Q: Which surface of the target, a DUF86 domain-containing protein from the Terrabacteria group, does this antibody Fv cover?

The target: MSKIDDLTRLKHIRDASERIIQFTEGRSRSDLDTDEMLALALVRLVEIIGEAANHISPDCQGNYSNIPWRQMIGMRNRLVHAYFDVDLDILWVVVSRNIPTVLGQITTVLAMLENQ

The starting Fv: VH: QVQLVESGGGLVQPGGSLRLSCAASGLSFLAINMNWVRQAPGKGLEWVSVISYKGNINYADSVKGRFTISRHNSKNTLYLEMNSLRPEDTAVYYCARADWWPFWAMDVWGQGTTVTVSS VL: DIQLTQSPSSLSASVGDRVTITCQASQDIDRDLNWYQQKPGKAPKLLIYDANTLHTGVPSRFSASGSGTDFTFTISSLQPEDIATYYCQHTDESSGEWYTFGGGTKVEIK

The two are predicted to dock like this:
């Protein structure tokens, strides 16, 4: 695995995070109760972020240890385990609070790596 | 911007009752576990109780049966009803928020309210 | 029930010294250990969670390591503002529905 593979995975995290923000614009927690398509799309985007984070090299994760890699990877276990009984409260918190923070952190890392 | 403020502490006689409140601002209780933690004078931290975002409740053995934790979601307020108070319940009582994101660590604390149980 | 034993109960060190605190769990708790700082008269503050992850805004001179039963917290270069009592804490990271604190370690500057 090369440093270019890490850069690609970081871009996947950024792109999925930006889509989550776009899909949740103007929405509220209650929309997850009535809009199944939105809820399923958000679950899938969260899974993509976790999968991409899991493929980031240990060296890259170590260089950016303030990024919550284990939490990002573990998001899927919280949501996938409860597929038909998805925890919509946790899903909403993840997409509305946690992912915007992750996006900021990943964007900073991408800016640093792309200027090298 | 997230802030927790405890109130309701005071002086009470053994066997008495007291109700503590913790007002939350800058957050909702959605997907948040709320805790009470106490600290006797000159002693360490002791966990007292939790109410989870799903409504699950646990108490430390030392307070079980005497204390009741509850929350009022529309008021963003956590409560601790303390009955049959004993001198060893004398402490500063903190409320603390825990979010799954830092693996349920207590990442936001109030400033505490003092309970003194004395004759 | 899980018990946490911190060592030492207190210590004194000079500014610039490396300070090490240990926390031992009575059974294997994987990485489910947090570290808090409490300055005199103040509420505790989260420093480190999940054994070794720095909380947002925590200076890099703070670090921690360990898993299973033996955990270590380190201040690489002690500063005057680090005078505090430090606590380890365990909770089940899957639920966060039960907590245990260590007895604390008081750190002073000599």
């Amino acid at each position: 695995m090369s440093k270019i593979d890490d850069l690609t995975r970081l871009k996947h995290i950024r792109d999925a995070s930006e889509r989550i923000i776009q899909f949740t614009e103007g929405r509220s927690r209650s929309d997850l109760d009535t809009d199944e398509m939105l809820a399923l799309a958000l679950v899938r985007l969260v899974e993509i972020i976790g999968e991409a984070a899991n493929h980031i090299s240990p060296d890259c994760q170590g260089n950016y240890s303030n990024i919550p890699w284990r939490q990002m990877i573990g998001m899927r276990n919280r949501l996938v385990h409860a597929y038909f009984d998805v925890d919509l409260d946790i899903l909403w918190v993840v997409v509305s609070r946690n992912i915007p923070t992750v996006l900021g952190q990943i964007t900073t890392v991408l800016a640093m790596l792309e200027n090298q | 911007q997230v802030q927790l403020v405890e109130s309701g502490g005071g002086l009470v006689q053994p066997g008495g009752s007291l109700r503590l409140s913790c007002a939350a601002s800058g957050l909702s209780f959605l997907a948040i576990n709320m805790n009470w933690v106490r600290q006797a004078p000159g002693k360490g931290l002791e966990w007292v109780s939790v109410i989870s975002y799903k409504g699950n409740i646990n108490y430390a053995d030392s307070v079980k049966g005497r204390f009741t934790i509850s929350r009022h979601n529309s008021k963003n307020t956590l409560y601790l009803e303390m009955n049959s108070l004993r001198p060893e319940d004398t402490a500063v009582y903190y409320c603390a928020r825990a979010d799954w994101w830092p693996f349920w660590a207590m990442d936001v604390w109030g400033q505490g309210t003092t309970v003194t149980v004395s004759s | 029930d899980i018990q946490l034993t911190q060592s030492p109960s207190s210590l004194s060190a000079s500014v610039g010294d490396r300070v090490t605190i240990t926390c031992q769990a009575s059974q294997d708790i994987d990485r489910d250990l947090n570290w808090y700082q409490q300055k005199p008269g103040k509420a505790p503050k989260l420093l480190i969670y999940d054994a070794n992850t720095l909380h947002t805004g925590v200076p890099s001179r703070f670090s921690a390591s360990g898993s299973g039963t033996d955990f270590t917290f380190t201040i690489s270069s002690l500063q005057p503002e680090d005078i505090a009592t430090y606590y380890c804490q365990h909770t089940d990271e899957s639920s966060g529905e039960w907590y245990t604190f260590g007895g604390g370690t008081k750190v002073e500057i000599k």

A: A largely helical one. Binder residues are marked HC or LC, for heavy or light chain, and numbered sequentially along each chain; unmarked residues are the target's. In CDR-H3, HC Trp100, HC Trp101 and HC Phe103 cover a patch including Gln71, Met75, Ile90 and Val94. CDR-H1 lies against Asp89 and Val93, while LC Asp50 pairs with Arg70. All structures and binding effects here are computed, not measured. Each candidate is compared with the reference, the best design so far.

Q: Are HC A31G, HC Y53P and LC S94H tolerated without loss of affinity?

A: No, predicted affinity falls. HC Ala31 rested on Asp89, Ile90 and Val93, HC Tyr53 hydrogen-bonded to Asp87, and LC Ser94 grazed Arg78. Glycine and proline may remove packing and disturb the loops, but the new complex is too uncertain to show it.

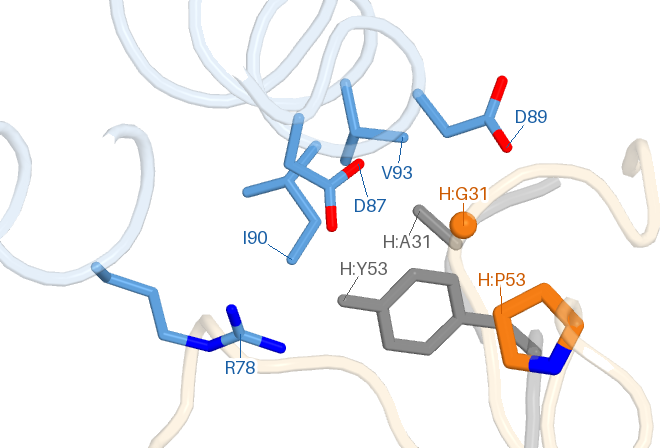
HC A31G and HC Y53P near Asp87, Asp89 and Ile90, with old side chains gray, new ones orange and target residues blue. In every panel, a dashed line is a polar contact in that particular model; the text follows the consensus of the predictions, so the two can differ.

Q: What would you anticipate from HC L30F with HC Y53T?

A: A large predicted decline. HC Leu30 lay against Arg29, Asp89, Trp92 and Val93, where phenylalanine may fit poorly, and threonine may not reach Asp87 and Ile90 as HC Tyr53 did. Both are guesses, since this candidate cannot be placed reliably.

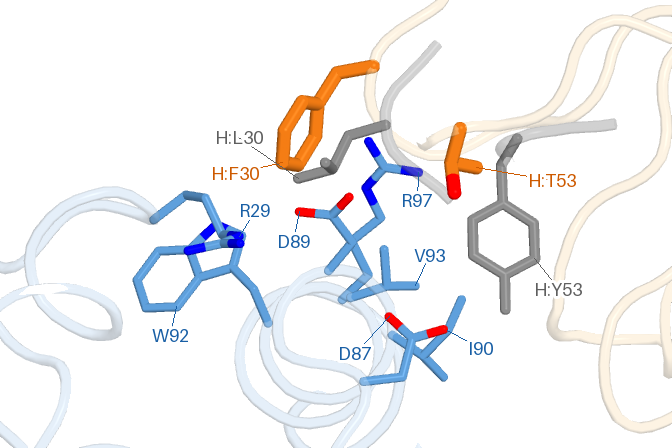
HC L30F and HC Y53T near Arg29, Asp87, Ile90 and Trp92.

Q: Explain what HC W101L, LC R31Q and LC Y49I do to binding.

A: They leave modelled binding about unchanged, so the reference stays. HC Leu101 keeps Gln71 and Asn98 but loses Pro68, Met75 and Val102, and LC Ile49 drops a hydrogen bond to Gln71. Perhaps in compensation, LC Gln31 removes a positive charge beside Arg70, and LC Glu93 gains a salt bridge to Arg78.

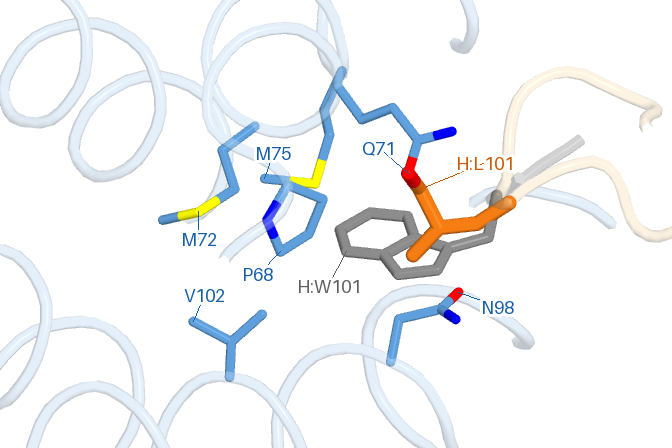
HC W101L near Pro68, Gln71, Met75 and Asn98.

Q: Does affinity withstand HC K54H, HC F103H and LC Y49K?

A: No, it is predicted to drop. HC His103 hydrogen-bonds to Gln71 but lacks phenylalanine's packing against Arg70. LC Lys49 loses tyrosine's bond to Gln71, and HC His54 a faint contact with Asp87. HC Trp100 also leaves Met75, so lost packing may outweigh new polar contacts.

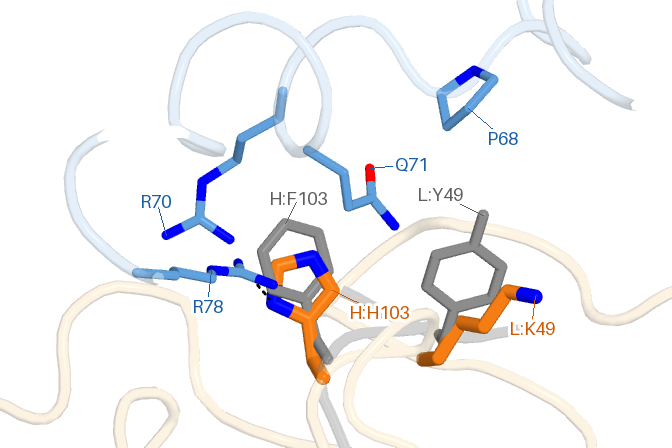
HC F103H and LC Y49K near Arg70 and Gln71.

Q: What should I expect from HC A31L with HC W101S?

A: A steep decline in computed binding, with no trustworthy arrangement of the complex. Serine probably cannot span Pro68, Met75 and Val102 as tryptophan did, and leucine may crowd alanine's place against Asp89 and Ile90. Either mutation could be responsible.

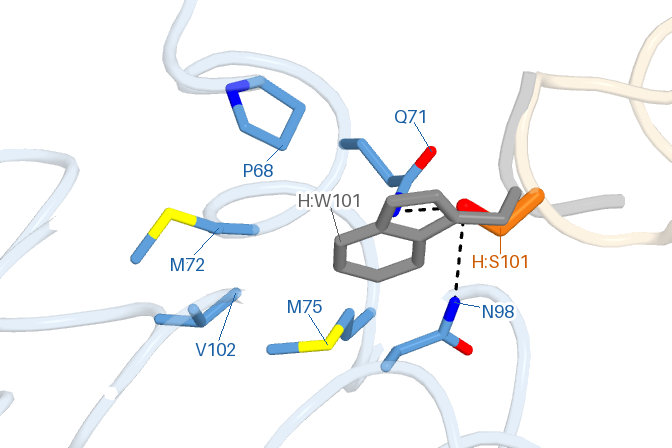
HC W101S near Pro68, Met75 and Val102.

Q: What do HC W100F and LC Y49V do to binding?

A: They enhance predicted binding, and both enter the reference. HC Phe100 keeps Ile90 and Val94, trades Met75 for Arg78, and bonds to Gln71 through its backbone. LC Val49 gives up tyrosine's bond to Gln71. Elsewhere, HC Trp104 reaches Ile90 and LC Glu93 pairs with Arg78. The smaller ring may let CDR-H3 settle better, though neither mutation is isolated.

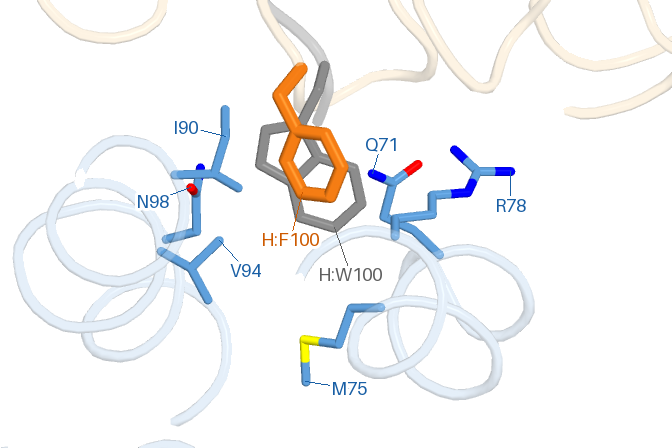
HC W100F near Met75, Arg78, Ile90 and Val94.

Q: Are HC K54Q, HC W104L and LC R31K tolerated?

A: No, modelled affinity decreases. HC Gln54 lacks the salt bridge that lysine makes with Asp87 in this reference, and HC Leu104 no longer reaches Ile90. LC Lys31 keeps a positive charge but only brushes Arg70. Any of these lost contacts could matter.

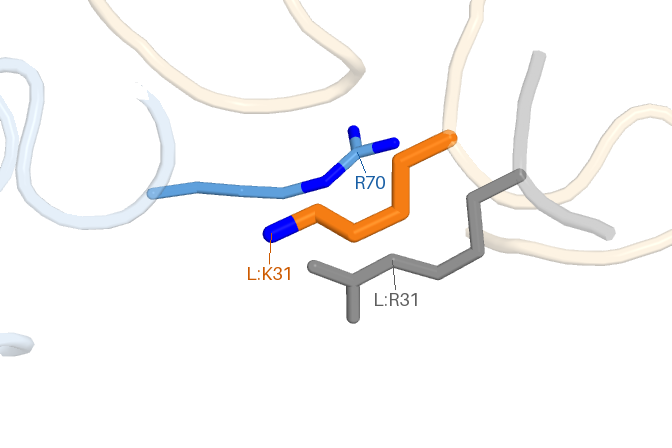
LC R31K beside Arg70.

Q: If you tried HC P102Y, HC F103Y and LC E93D, what would you anticipate?

A: A large predicted improvement, and all three are carried forward. HC Tyr103 keeps the ring against Arg70, Gln71 and Arg78 and adds a hydrogen bond to Arg70's backbone, presumably through its hydroxyl. LC Asp93 exchanges salt bridges with Arg70 and Arg78 for a backbone bond to Arg78. HC Tyr102, like proline, hardly meets Gln71. HC Phe100 also gains Leu79, suggesting a better fit across the loop.

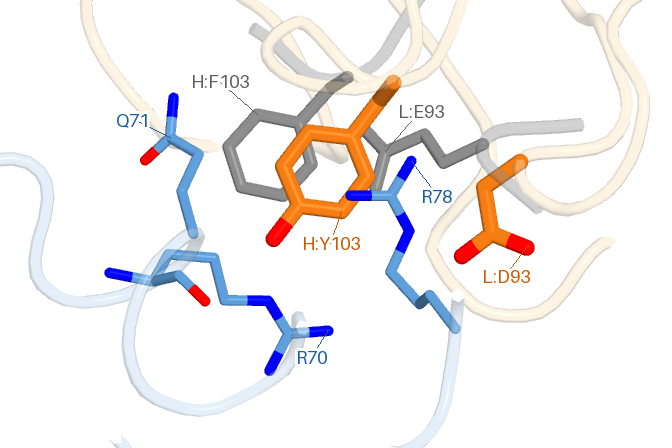
HC F103Y and LC E93D near Arg70, Gln71 and Arg78.

Q: Explain the effect of LC V49Y with LC N52D.

A: Computed binding stays about level, and neither is kept. Both positions lacked stable contacts; now LC Tyr49 hydrogen-bonds to Gln71 and LC Asp52 forms a salt bridge with Arg70. These favorable-looking contacts do not explain the flat result.

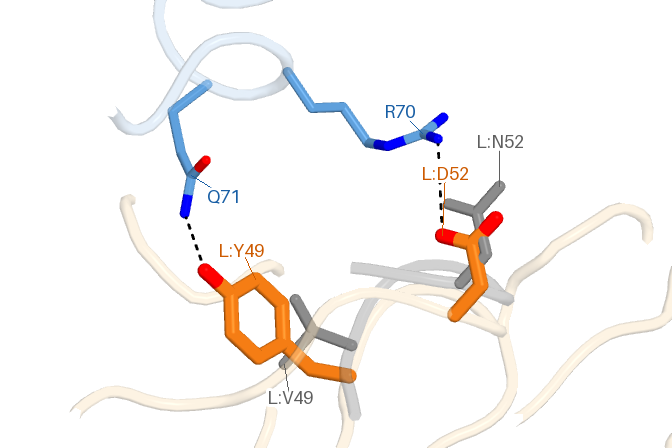
LC V49Y and LC N52D near Arg70 and Gln71.

Q: Can the binder take HC F100Y, HC W101F and LC D50I without losing affinity?

A: No, the predicted loss is large. HC Tyr100 bonds to Met75's backbone but loses packing against Met75 and Leu79. The smaller HC Phe101 misses Val94 and Val102, and LC Ile50 touches Arg70 without aspartate's salt bridge. Poorer nonpolar coverage and lost charge pairing may both contribute.

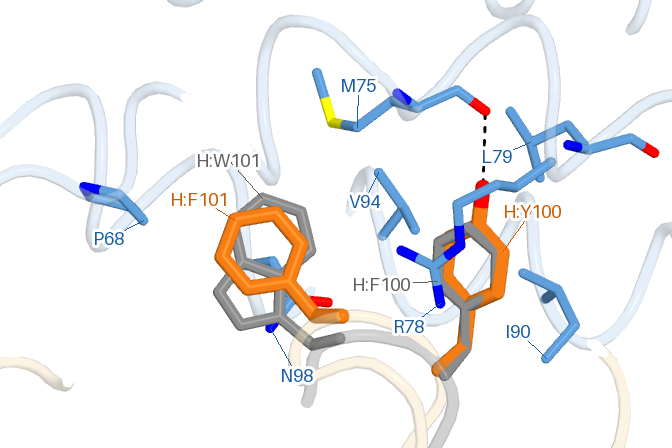
HC W101F and HC F100Y near Met75, Leu79 and Val94.

Q: What outcome would you expect for HC Y102F with LC S94N?

A: Essentially no predicted change, so the reference holds. Either ring at HC 102 only skims Gln71, and neither residue at LC 94 makes lasting contact, which suggests both positions are peripheral.

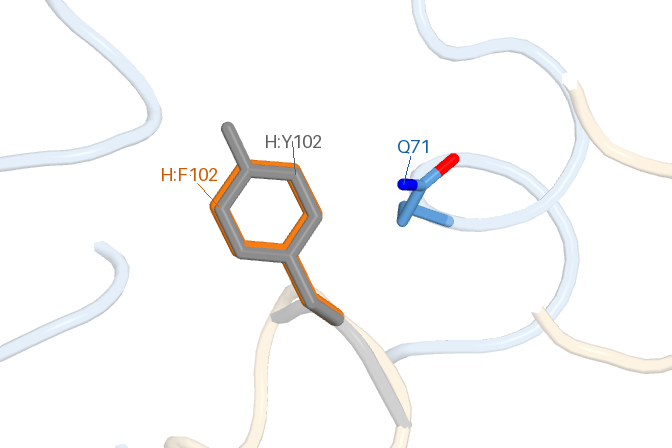
HC Y102F beside Gln71.

Q: How do HC Y103H and LC D50P affect binding?

A: They impair it in the predictions. HC His103 keeps Gln71 and Arg78 but loses tyrosine's packing and hydrogen bond with Arg70, while LC Pro50 cannot form aspartate's salt bridge. Both seem to loosen the hold on the same arginine.

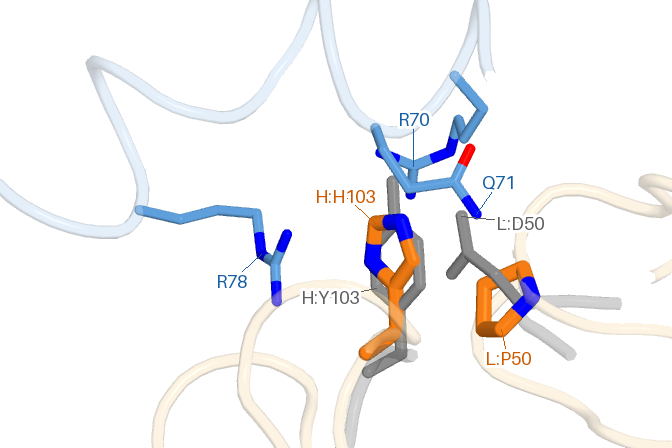
HC Y103H and LC D50P near Arg70, Gln71 and Arg78.

Q: Is HC Y103M with LC R31Q tolerated?

A: No, computed affinity declines. HC Met103 still lies against Arg70, Gln71 and Arg78 but has no hydroxyl for Arg70's backbone, and HC Trp101 loses its bond to Gln71. LC Gln31 sheds both a like charge and packing at Arg70. Nonpolar bulk alone may be insufficient at HC 103.

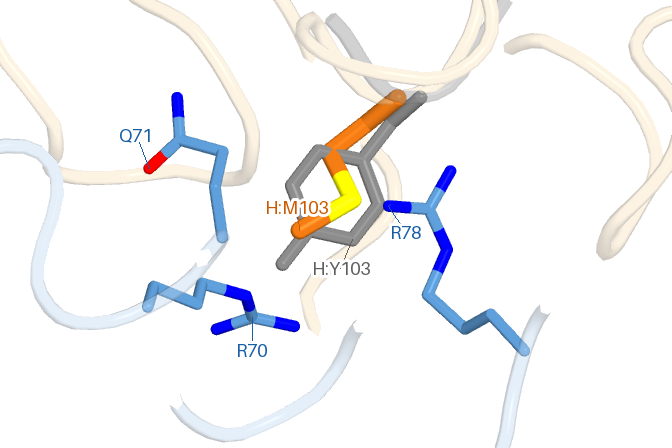
HC Y103M near Arg70, Gln71 and Arg78.

Q: What would you anticipate from LC N52D with LC G96P?

A: A predicted improvement, making this the reference. LC Asp52 just grazes Arg70, where asparagine had no stable contact, and LC 96 stays off the target. LC Asp93 gains a salt bridge to Arg78, while HC Tyr53 leaves Asp87 and Asp89. Proline may stiffen CDR-L3 helpfully, but the contacts leave the cause unclear.

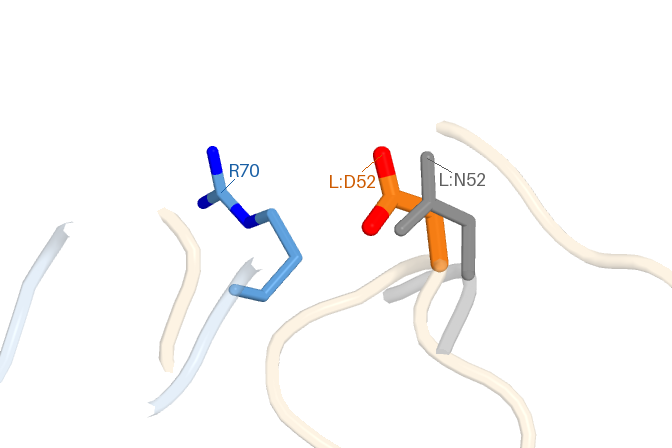
LC N52D beside Arg70.

Q: Explain what HC W101L and LC D50W do.

A: They sharply impair modelled binding. HC Leu101 loses Met75, Val94, Val102 and the backbone bond to Gln71, and LC Trp50 abandons the Arg70 salt bridge. HC W101L appeared earlier in a neutral candidate, so the damage may reflect LC D50W or the changed surroundings.

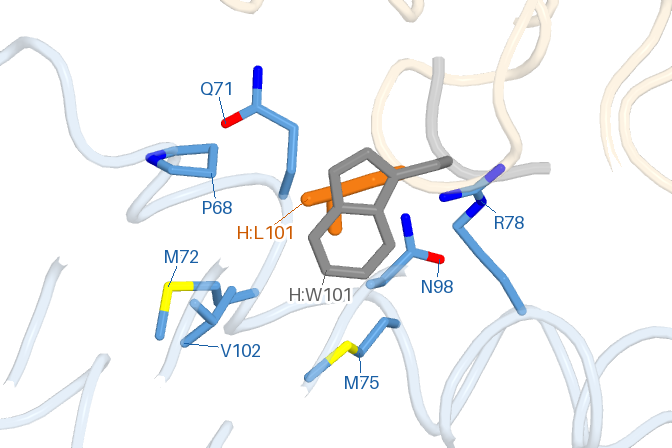
HC W101L near Gln71, Met75 and Val102.

Q: Is affinity preserved with HC F100Y and HC Y102F?

A: No, it is expected to fall. HC Tyr100 keeps phenylalanine's contacts and adds a bond to Met75's backbone, while HC Phe102 still skims Gln71, so the contacts offer no explanation. Since HC Y102F seemed harmless before, the cost may come from burying a hydroxyl among nonpolar residues.

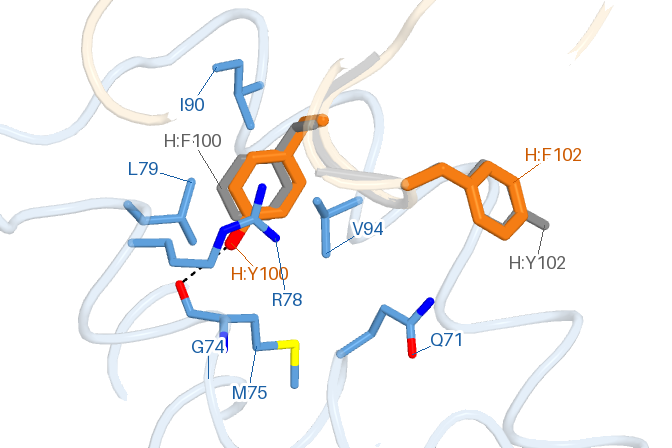
HC F100Y and HC Y102F near Gln71, Met75 and Leu79.

Q: What would you expect from HC Y102F with HC Y103H?

A: A decline in predicted binding. HC His103 retains Arg78 but loses Gln71 and the bond to Arg70's backbone, and HC Trp101 loses its bond to Gln71. HC Phe102 remains marginal, so histidine's shorter reach is the likelier cause.

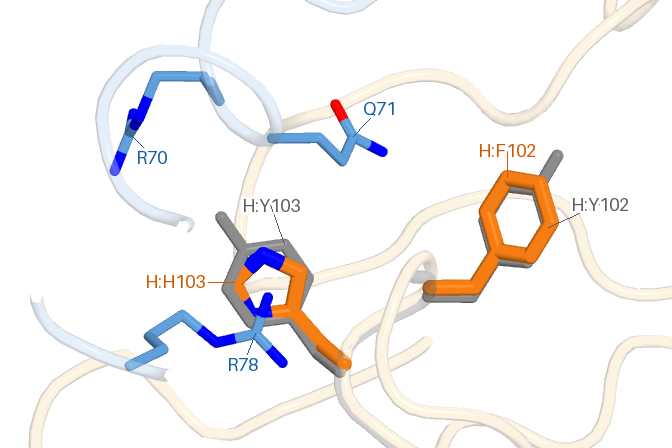
HC Y103H and HC Y102F near Arg70, Gln71 and Arg78.

Q: Which design comes out best overall?

A: The one carrying HC W100F, HC P102Y, HC F103Y, LC Y49V, LC N52D, LC E93D and LC G96P. It is predicted to bind far better than the start, with a confidently modelled interface.

Its sequence: VH: QVQLVESGGGLVQPGGSLRLSCAASGLSFLAINMNWVRQAPGKGLEWVSVISYKGNINYADSVKGRFTISRHNSKNTLYLEMNSLRPEDTAVYYCARADFWYYWAMDVWGQGTTVTVSS VL: DIQLTQSPSSLSASVGDRVTITCQASQDIDRDLNWYQQKPGKAPKLLIVDADTLHTGVPSRFSASGSGTDFTFTISSLQPEDIATYYCQHTDDSSPEWYTFGGGTKVEIK

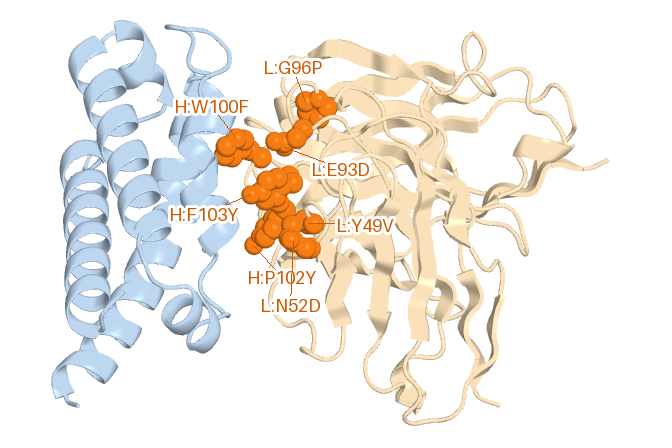
The whole final complex, with the target pale blue, the binder pale orange and side chains that differ from the start as orange spheres.

Q: What does this target want from a binder?

A: The predictions favor an aromatic CDR-H3: phenylalanine at HC 100 against Met75, Leu79, Ile90 and Val94, tryptophan at HC 101 reaching Pro68 and Val102, and tyrosine at HC 103 bonding to Arg70's backbone. Around it, they favor acidic LC Asp50 and LC Asp93 facing Arg70 and Arg78, with HC Leu30, HC Ala31, HC Tyr53 and HC Trp104 covering the area around Ile90.

Candidates fare worse in the predictions with tyrosine at HC 100, histidine or methionine at HC 103, replacements of LC Asp50 or of the residues covering the Ile90 area, and usually with smaller side chains at HC 101. Because the mutations come in groups, these preferences are inferences, and an extra hydrogen bond or salt bridge does not by itself promise a gain.